# A nanobody against a Kazal-type inhibitor from Rhodnius prolixus

The starting design was a 118-residue nanobody that lay against its target, a putative Kazal-type serine protease inhibitor from Rhodnius prolixus, using all three CDRs and part of its framework. All structures and outcomes described here were computed by a model, and none was measured in an experiment.

Target sequence: MKLSTSLFSITLVAAFLTVYMFDFGNAQCDGVCTADYTPVCGKRRSSGELRTFGNSCALTRENQCSSGEKWVLLRQGKC

Starting nanobody: QVQLVESGGGLVQAGGSLRLSCAASGSTGIPEEMGWYRQAPGKQRDFLAVIDIDGDTYYADSVKGRFTISRDNAKNTAYLQMNSLKVEDTAVYYCAAIGPGSSAPAYWGQGTQVTVSS

A model of the two together, with the target as the first chain:
Amino acid sequence: MKLSTSLFSITLVAAFLTVYMFDFGNAQCDGVCTADYTPVCGKRRSSGELRTFGNSCALTRENQCSSGEKWVLLRQGKC
Amino acid sequence: QVQLVESGGGLVQAGGSLRLSCAASGSTGIPEEMGWYRQAPGKQRDFLAVIDIDGDTYYADSVKGRFTISRDNAKNTAYLQMNSLKVEDTAVYYCAAIGPGSSAPAYWGQGTQVTVSS
């Protein structure tokens, strides 16, 4: 039985496309924030959880590049 | 990089209304988020409201029901409608923008003064 080169090829192409699409989405997050420590306090929109980010760029990356709930920039400085 | 210019501040009576505008300009696309903050004399800069590019909003509890943030993406402008103003709302109001891009810092305007008289 030859189940076949075609079915195997389709599976490989689908897996390849899945990986490519995931990598393409992550390419928008390849940039690097500066290393300066100018902390900001973020507040998680849904839970109200507070977290100190090392700078506002780090908060931006968390919002744009993580699959979780968004953070609002609550204020300058540590929480 | 993004430049932000606030306008619409001024003197208003308690109970009155005021609408602030924030025009964003730059060499890149429109900001992912735009927000409003305020700083009263001797206090920290406090969050008020933020609006995403898709129109989703989030407000500080202190201004819910009184303030409304909106944006016009075609004009690259955000607005803050402030109703039922109180003397405690007296502050310098700052616009902020985040993005475009995942590695951008927050960008800030220079602020516009709002003074609420009793």

Numbering runs sequentially along each chain and follows no antibody scheme.

The binder's framework residues Y37, F47 and W108 covered the target strand V72–L74, with Y37 hydrogen-bonding to the backbone of L73. The binder's E33 and D52 formed salt bridges with the target's R45 and K70, respectively, a basic patch on its loops. CDR3 reached the target helix around S56 and T60 and the stretch from Q28 to V32.

Each round made one or two swaps in the incumbent, the best design so far, and was judged against it. Swaps always refer to binder residues.

## The basic patch and the tip of CDR3

Round 1 combined Y58->L in CDR2 with A104->P in CDR3. Y58 had rested against the target's R45 and V72, and the backbone of A104 had hydrogen-bonded to the target's T60. Predicted binding was far weaker, and the variant could not be placed reliably. Leucine lacks an aromatic face and proline a backbone NH, so either could have been responsible.

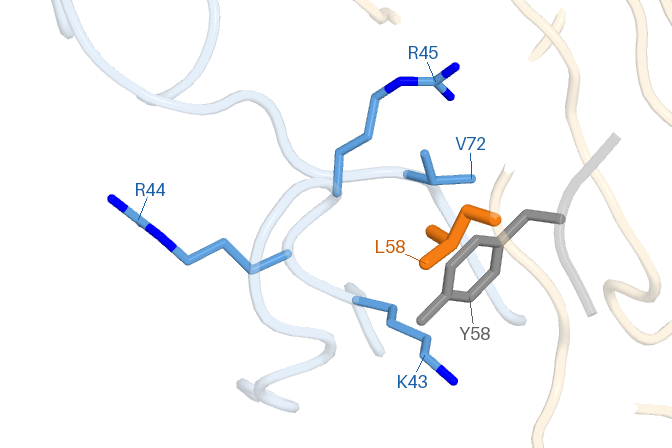
Y58->L near target K43, R44, R45 and V72, with the old side chain gray, the new one orange and target residues blue. Throughout, dashed lines are the polar contacts of just the one model drawn; the text follows the consensus of the predictions, so the two can differ.

Round 2 paired E33->M in CDR1 with I53->V in CDR2. E33 had paired with the target's R45, while I53 had no lasting target contact. The pair was predicted to be strongly deleterious, leaving no dependable pose. Losing a charge beside an arginine was a plausible cause, though the swaps were not separated.

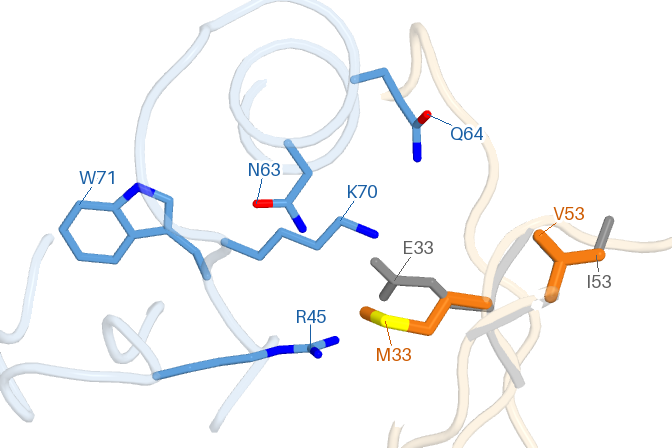
E33->M and I53->V overlaid on the incumbent's pose, with target R45, N63, Q64, K70 and W71.

Round 3 tried Y58->I with S102->G. Y58 had lain over the target's R45 and V72, and S102 had touched its C29 and Q64 and hydrogen-bonded to the backbone of Q28. The variant came out far behind in the prediction, with its placement uncertain. The missing ring, a more flexible CDR3, or both might explain this.

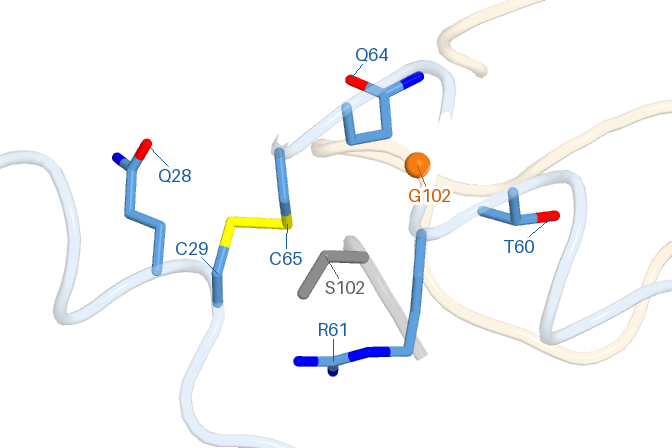
S102->G overlaid on the incumbent's pose, with target Q28, C29, T60, R61, Q64 and C65.

In round 4, D52->E lengthened the acid that paired with the target's K70. The swap was predicted to be neutral and was not kept. E52 lay against K70 and bridged to both it and R45. The binder's D56 also gained a bridge to R45, while E33 lost its own, so the charge pairs seemed to have been redistributed for little net gain.

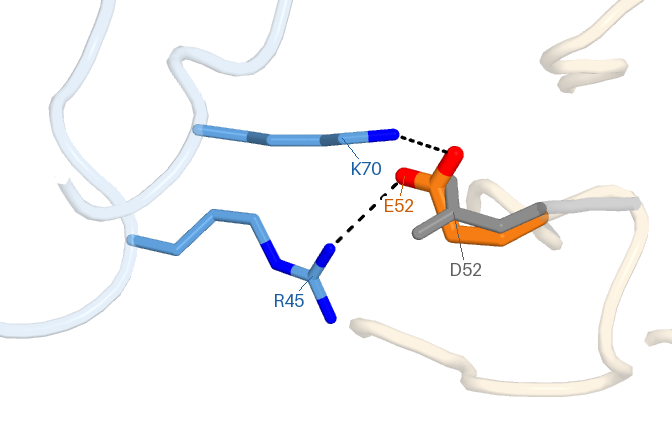
D52->E beside target R45 and K70.

Round 5 brought together E33->G and S102->T, changing the partner of the target's R45 and the serine that met its Q28, C29 and Q64. This design was predicted to bind much worse and had no trustworthy pose. Glycine removed a side chain and threonine added a branch, but their effects could not be told apart.

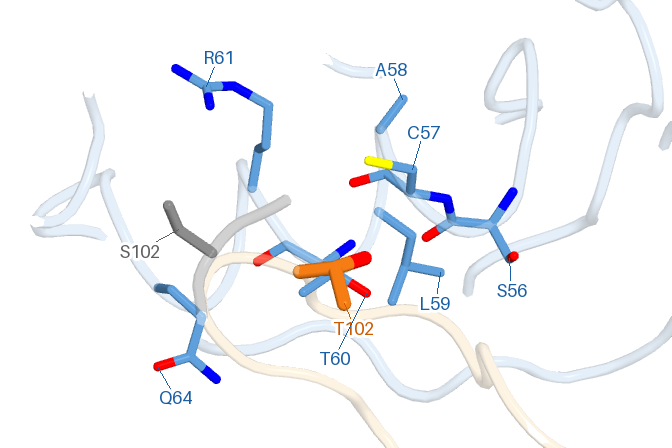
S102->T overlaid on the incumbent's pose, with target S56 through R61 and Q64.

Round 6 made the single swap S102->P, at the residue hydrogen-bonded to the backbone of the target's Q28. The modelled interaction got weaker. Proline only grazed the target's C57, and the serine's contacts were gone. In this pose, losing that hydrogen bond probably contributed. The starting design remained the incumbent.

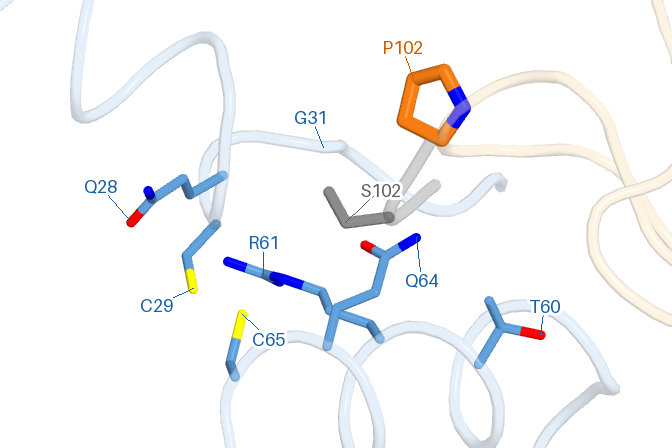
S102->P among target Q28, C29, G31, T60, R61, Q64 and C65.

## The target's strand and helix

Round 7 introduced A106->L in CDR3, where alanine had made a backbone hydrogen bond to the target's S56. The variant came out ahead in the prediction and became the incumbent. Leucine settled against the target's L73 and Q76, probably burying nonpolar surface that a methyl group could not reach.

The pose shifted too. The binder's V50 met the target's V72, the binder's D56 paired with K70, and I98 moved from the target's T60 to S56. E33 lost its bridge to the target's R45, and S102 left the target's Q64. The predicted gain may therefore have reflected the whole rearrangement.

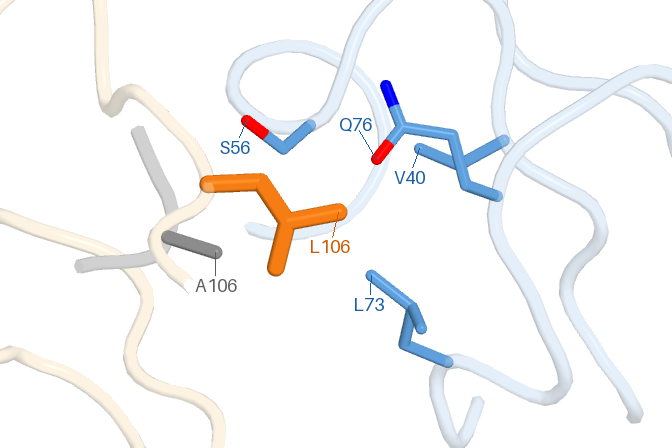
A106->L with target V40, S56, L73 and Q76.

Round 8 tested Y58->I alone, replacing the ring that covered the target's R45 and V72. Predicted binding was much weaker. Isoleucine still reached both residues and added the target's K70, although the binder's I98 lost touch with the target's S56. The contacts did not readily explain so large a drop. A flat ring may fit against an arginine better than a branched chain does.

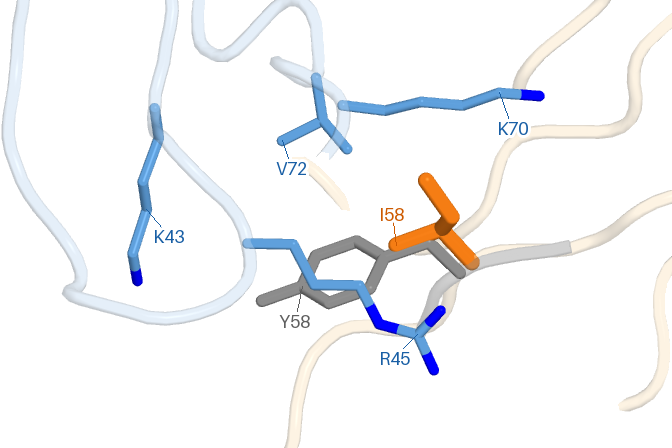
Y58->I with target K43, R45, K70 and V72.

Round 9 made A104->Y. In the current pose, the alanine touched the target's C57 and hydrogen-bonded through its backbone to S56. The swap was predicted to be beneficial and was carried forward alongside L106. Tyrosine preserved both contacts, lay against the target's T60 and added a hydrogen bond to Q64. Its ring and polar tip appeared well matched to this partly polar helix face.

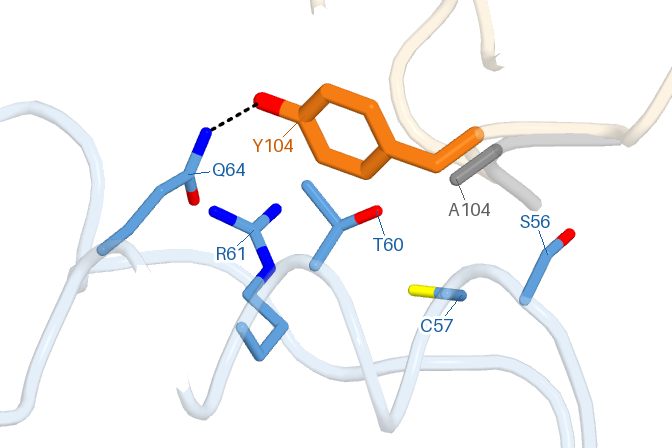
A104->Y with target S56, C57, T60, R61 and Q64.

## CDR1 and the flank of CDR3

Round 10 tried E33->V. By then, E33 only brushed the target's R45, N63 and W71. The variant was predicted to bind far worse, and no reliable pose emerged. Such faint contacts did not account for the result. Glutamate may have supported the binder's loop shape or its charge match with the target, which would also fit the earlier methionine and glycine variants.

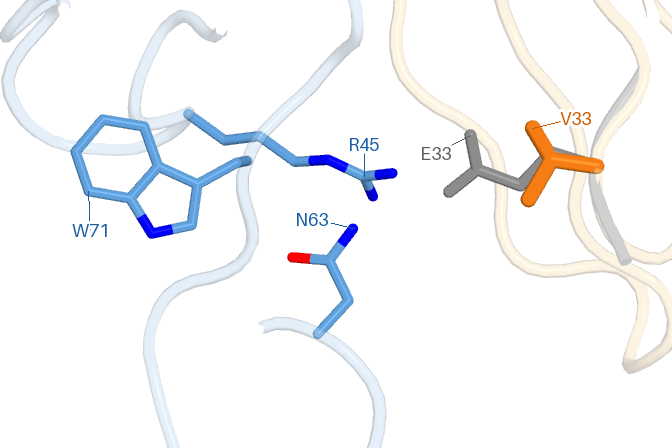
E33->V overlaid on the incumbent's pose, with target R45, N63 and W71.

In round 11, L106->R replaced a residue that touched the target's L73 and Q76 and made a backbone hydrogen bond to S56. Predicted binding was about the same, so leucine stayed. Arginine still met the target's L73 and hydrogen-bonded to S56 and T60.

In a shifted pose, the binder's Q44 and F47 hydrogen-bonded to the backbone of the target's Q76 and L74, respectively, and D52 bridged to R45. The binder's V50 lost the target's V72, I98 lost S56, and Y104 gave up its bond to S56. Gains and losses apparently balanced, with arginine's long stem perhaps standing in for leucine.

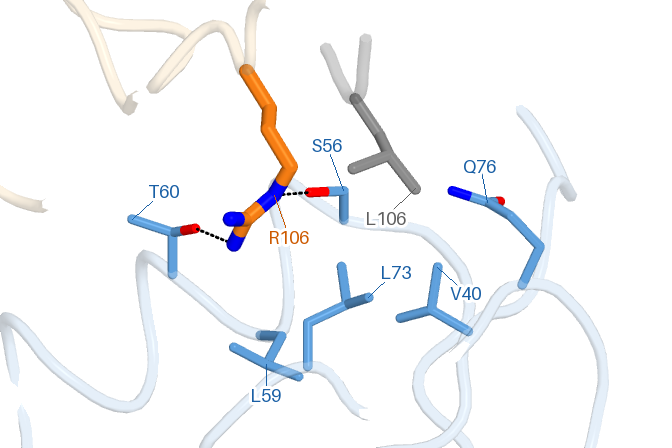
L106->R with target V40, S56, L59, T60, L73 and Q76.

Round 12 applied Y104->R to the tyrosine spanning the target's S56, C57, T60 and Q64. The modelled interaction got much weaker, and the binder's position became uncertain. Arginine offers length and hydrogen bonding, but may have lacked the rigid shape needed here. Its charge might also have been unwelcome near the target's R61.

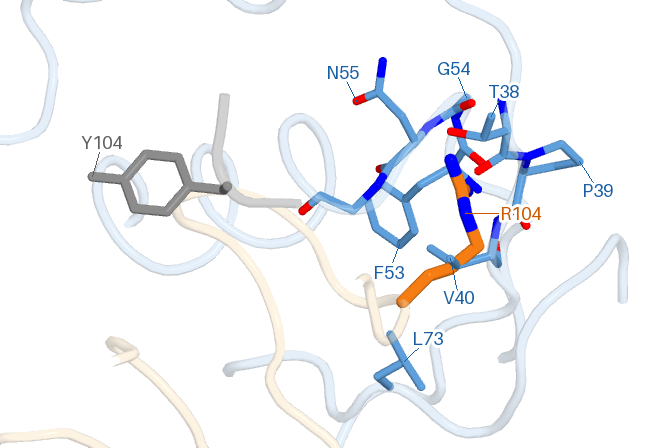
Y104->R overlaid on the incumbent's pose, with target T38, P39, V40, F53, G54, N55, S56 and L73.

Round 13 applied Y104->L to the same helix-facing tyrosine. This swap was predicted to be strongly deleterious. The pose moved, and leucine lay against the target's S56 and L73. The binder's D46 and D61 paired with the target's R75 and K43, respectively, and F47 made a backbone hydrogen bond with L74. However, the binder's Y37, V50 and D52 lost their respective packing on L73, contact with V72 and bridge to K70. Nonpolar bulk alone seemed unable to replace tyrosine's ring and hydroxyl.

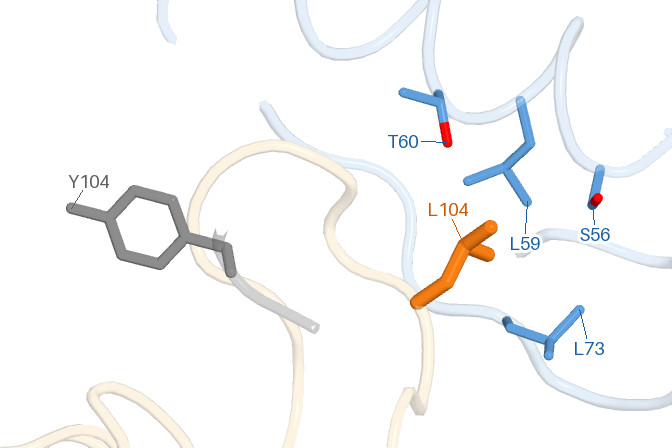
Y104->L with the old binder overlaid on the new pose, beside target S56, L59, T60 and L73.

## CDR2 and the CDR3 backbone

Round 14 joined V50->Y with L106->T. V50 had touched the target's V72, and L106 its L73, Q76 and S56. The design came out far behind in the prediction, without a credible pose. Tyrosine could have crowded the strand, or threonine could have been too short to cover L73. Neither was tested alone.

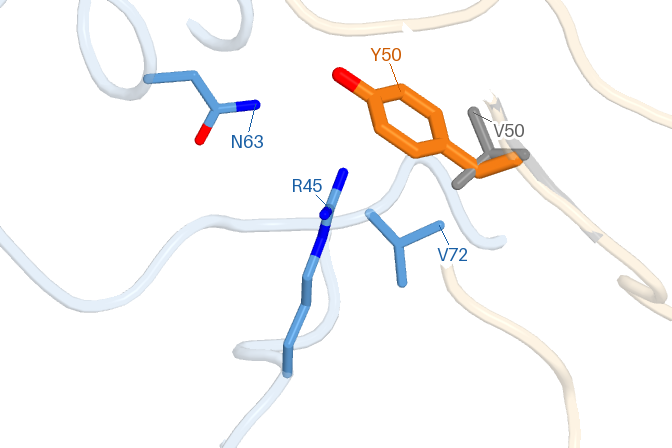
V50->Y overlaid on the incumbent's pose, with target R45, N63 and V72.

Round 15 used Y58->D on the ring lying over the target's R45 and V72. The variant was predicted to bind worse and was dropped. Aspartate touched both residues but formed no salt bridge. As with isoleucine, keeping the partners did not seem to replace the aromatic surface, though a negative charge near the basic patch may have softened the loss.

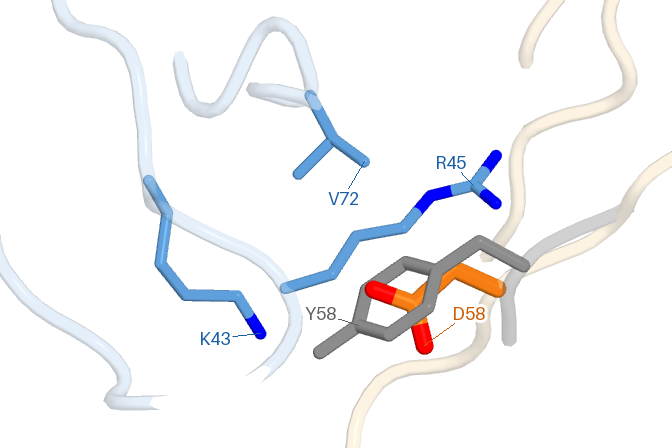
Y58->D with target K43, R45 and V72.

Round 16 combined S102->P with P105->K. S102 now only skimmed the target's C57 and R61, and P105 its S56. Predicted binding was stronger, and the variant became the incumbent. P102 remained marginally in contact with the target's C57, and K105 with S56. The binder's V50, I98 and L106 lost contact with the target's V72, S56 and Q76, respectively.

These contacts did not explain the gain. Relocating a proline may have favored a useful CDR3 shape, and unlike in round 6, S102 had no hydrogen bond to lose. Neither swap could be credited individually.

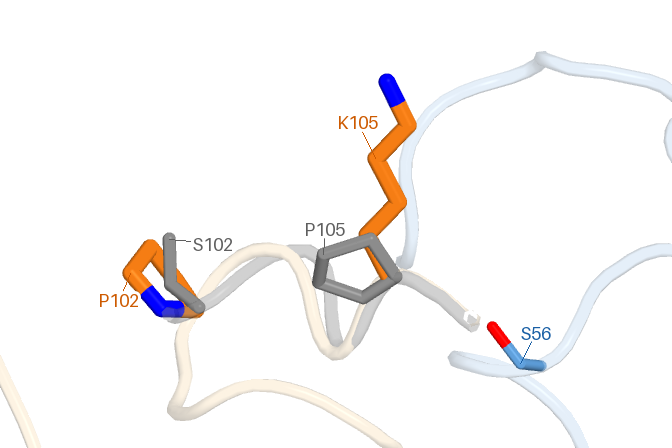
S102->P and P105->K with target S56.

Round 17 returned to D52->E, with aspartate still paired to the target's K70. The swap was again predicted to be neutral and was not kept. Glutamate lay against K70 and bridged to both K70 and R45. The extra bridge may have been offset by the cost of ordering a longer side chain.

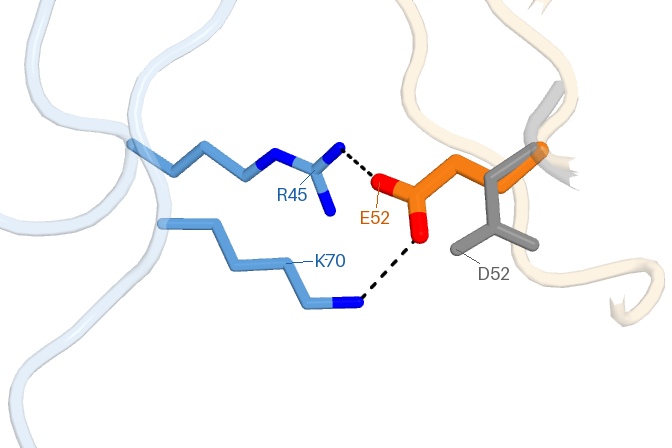
D52->E with target R45 and K70.

## The whole interface

The best design came from round 16 and carried A106->L, A104->Y, S102->P and P105->K. It was predicted to bind far better than the start, with a confidently modelled interface.

Final nanobody: QVQLVESGGGLVQAGGSLRLSCAASGSTGIPEEMGWYRQAPGKQRDFLAVIDIDGDTYYADSVKGRFTISRDNAKNTAYLQMNSLKVEDTAVYYCAAIGPGPSYKLYWGQGTQVTVSS

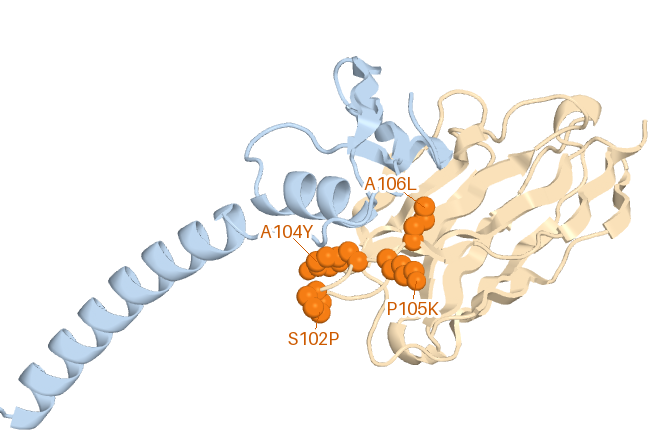
The final complex, with the target pale blue, the binder pale orange and side chains that differ from the start as orange spheres.

On the target's strand, the predictions favored broad nonpolar cover. The binder's F47 lay over V72 and L74, its Y37 and L106 over L73, and its W108 against Q76, with hydrogen bonds from Y37 and W108. Those framework residues were never varied. At binder position 106, leucine came out ahead of alanine in the prediction, and arginine about matched leucine.

On the target's helix, the predictions favored tyrosine at binder position 104, covering C57 and T60 and hydrogen-bonding to Q64. The backbones of Y104 and L106 both bonded to the target's S56, and the binder's E32 touched T60. P102 and K105 were favored as a pair, despite little direct contact.

At the basic patch, the predictions favored tyrosine at binder position 58, over the target's R45 and V72, with acids alongside. The binder's D56 bridged to R45 and K70, and either aspartate or glutamate served at position 52. The swaps to avoid, by these predictions, were those that removed the tyrosine at 58 or 104, or replaced E33 with an uncharged residue, even when its direct contacts looked minor.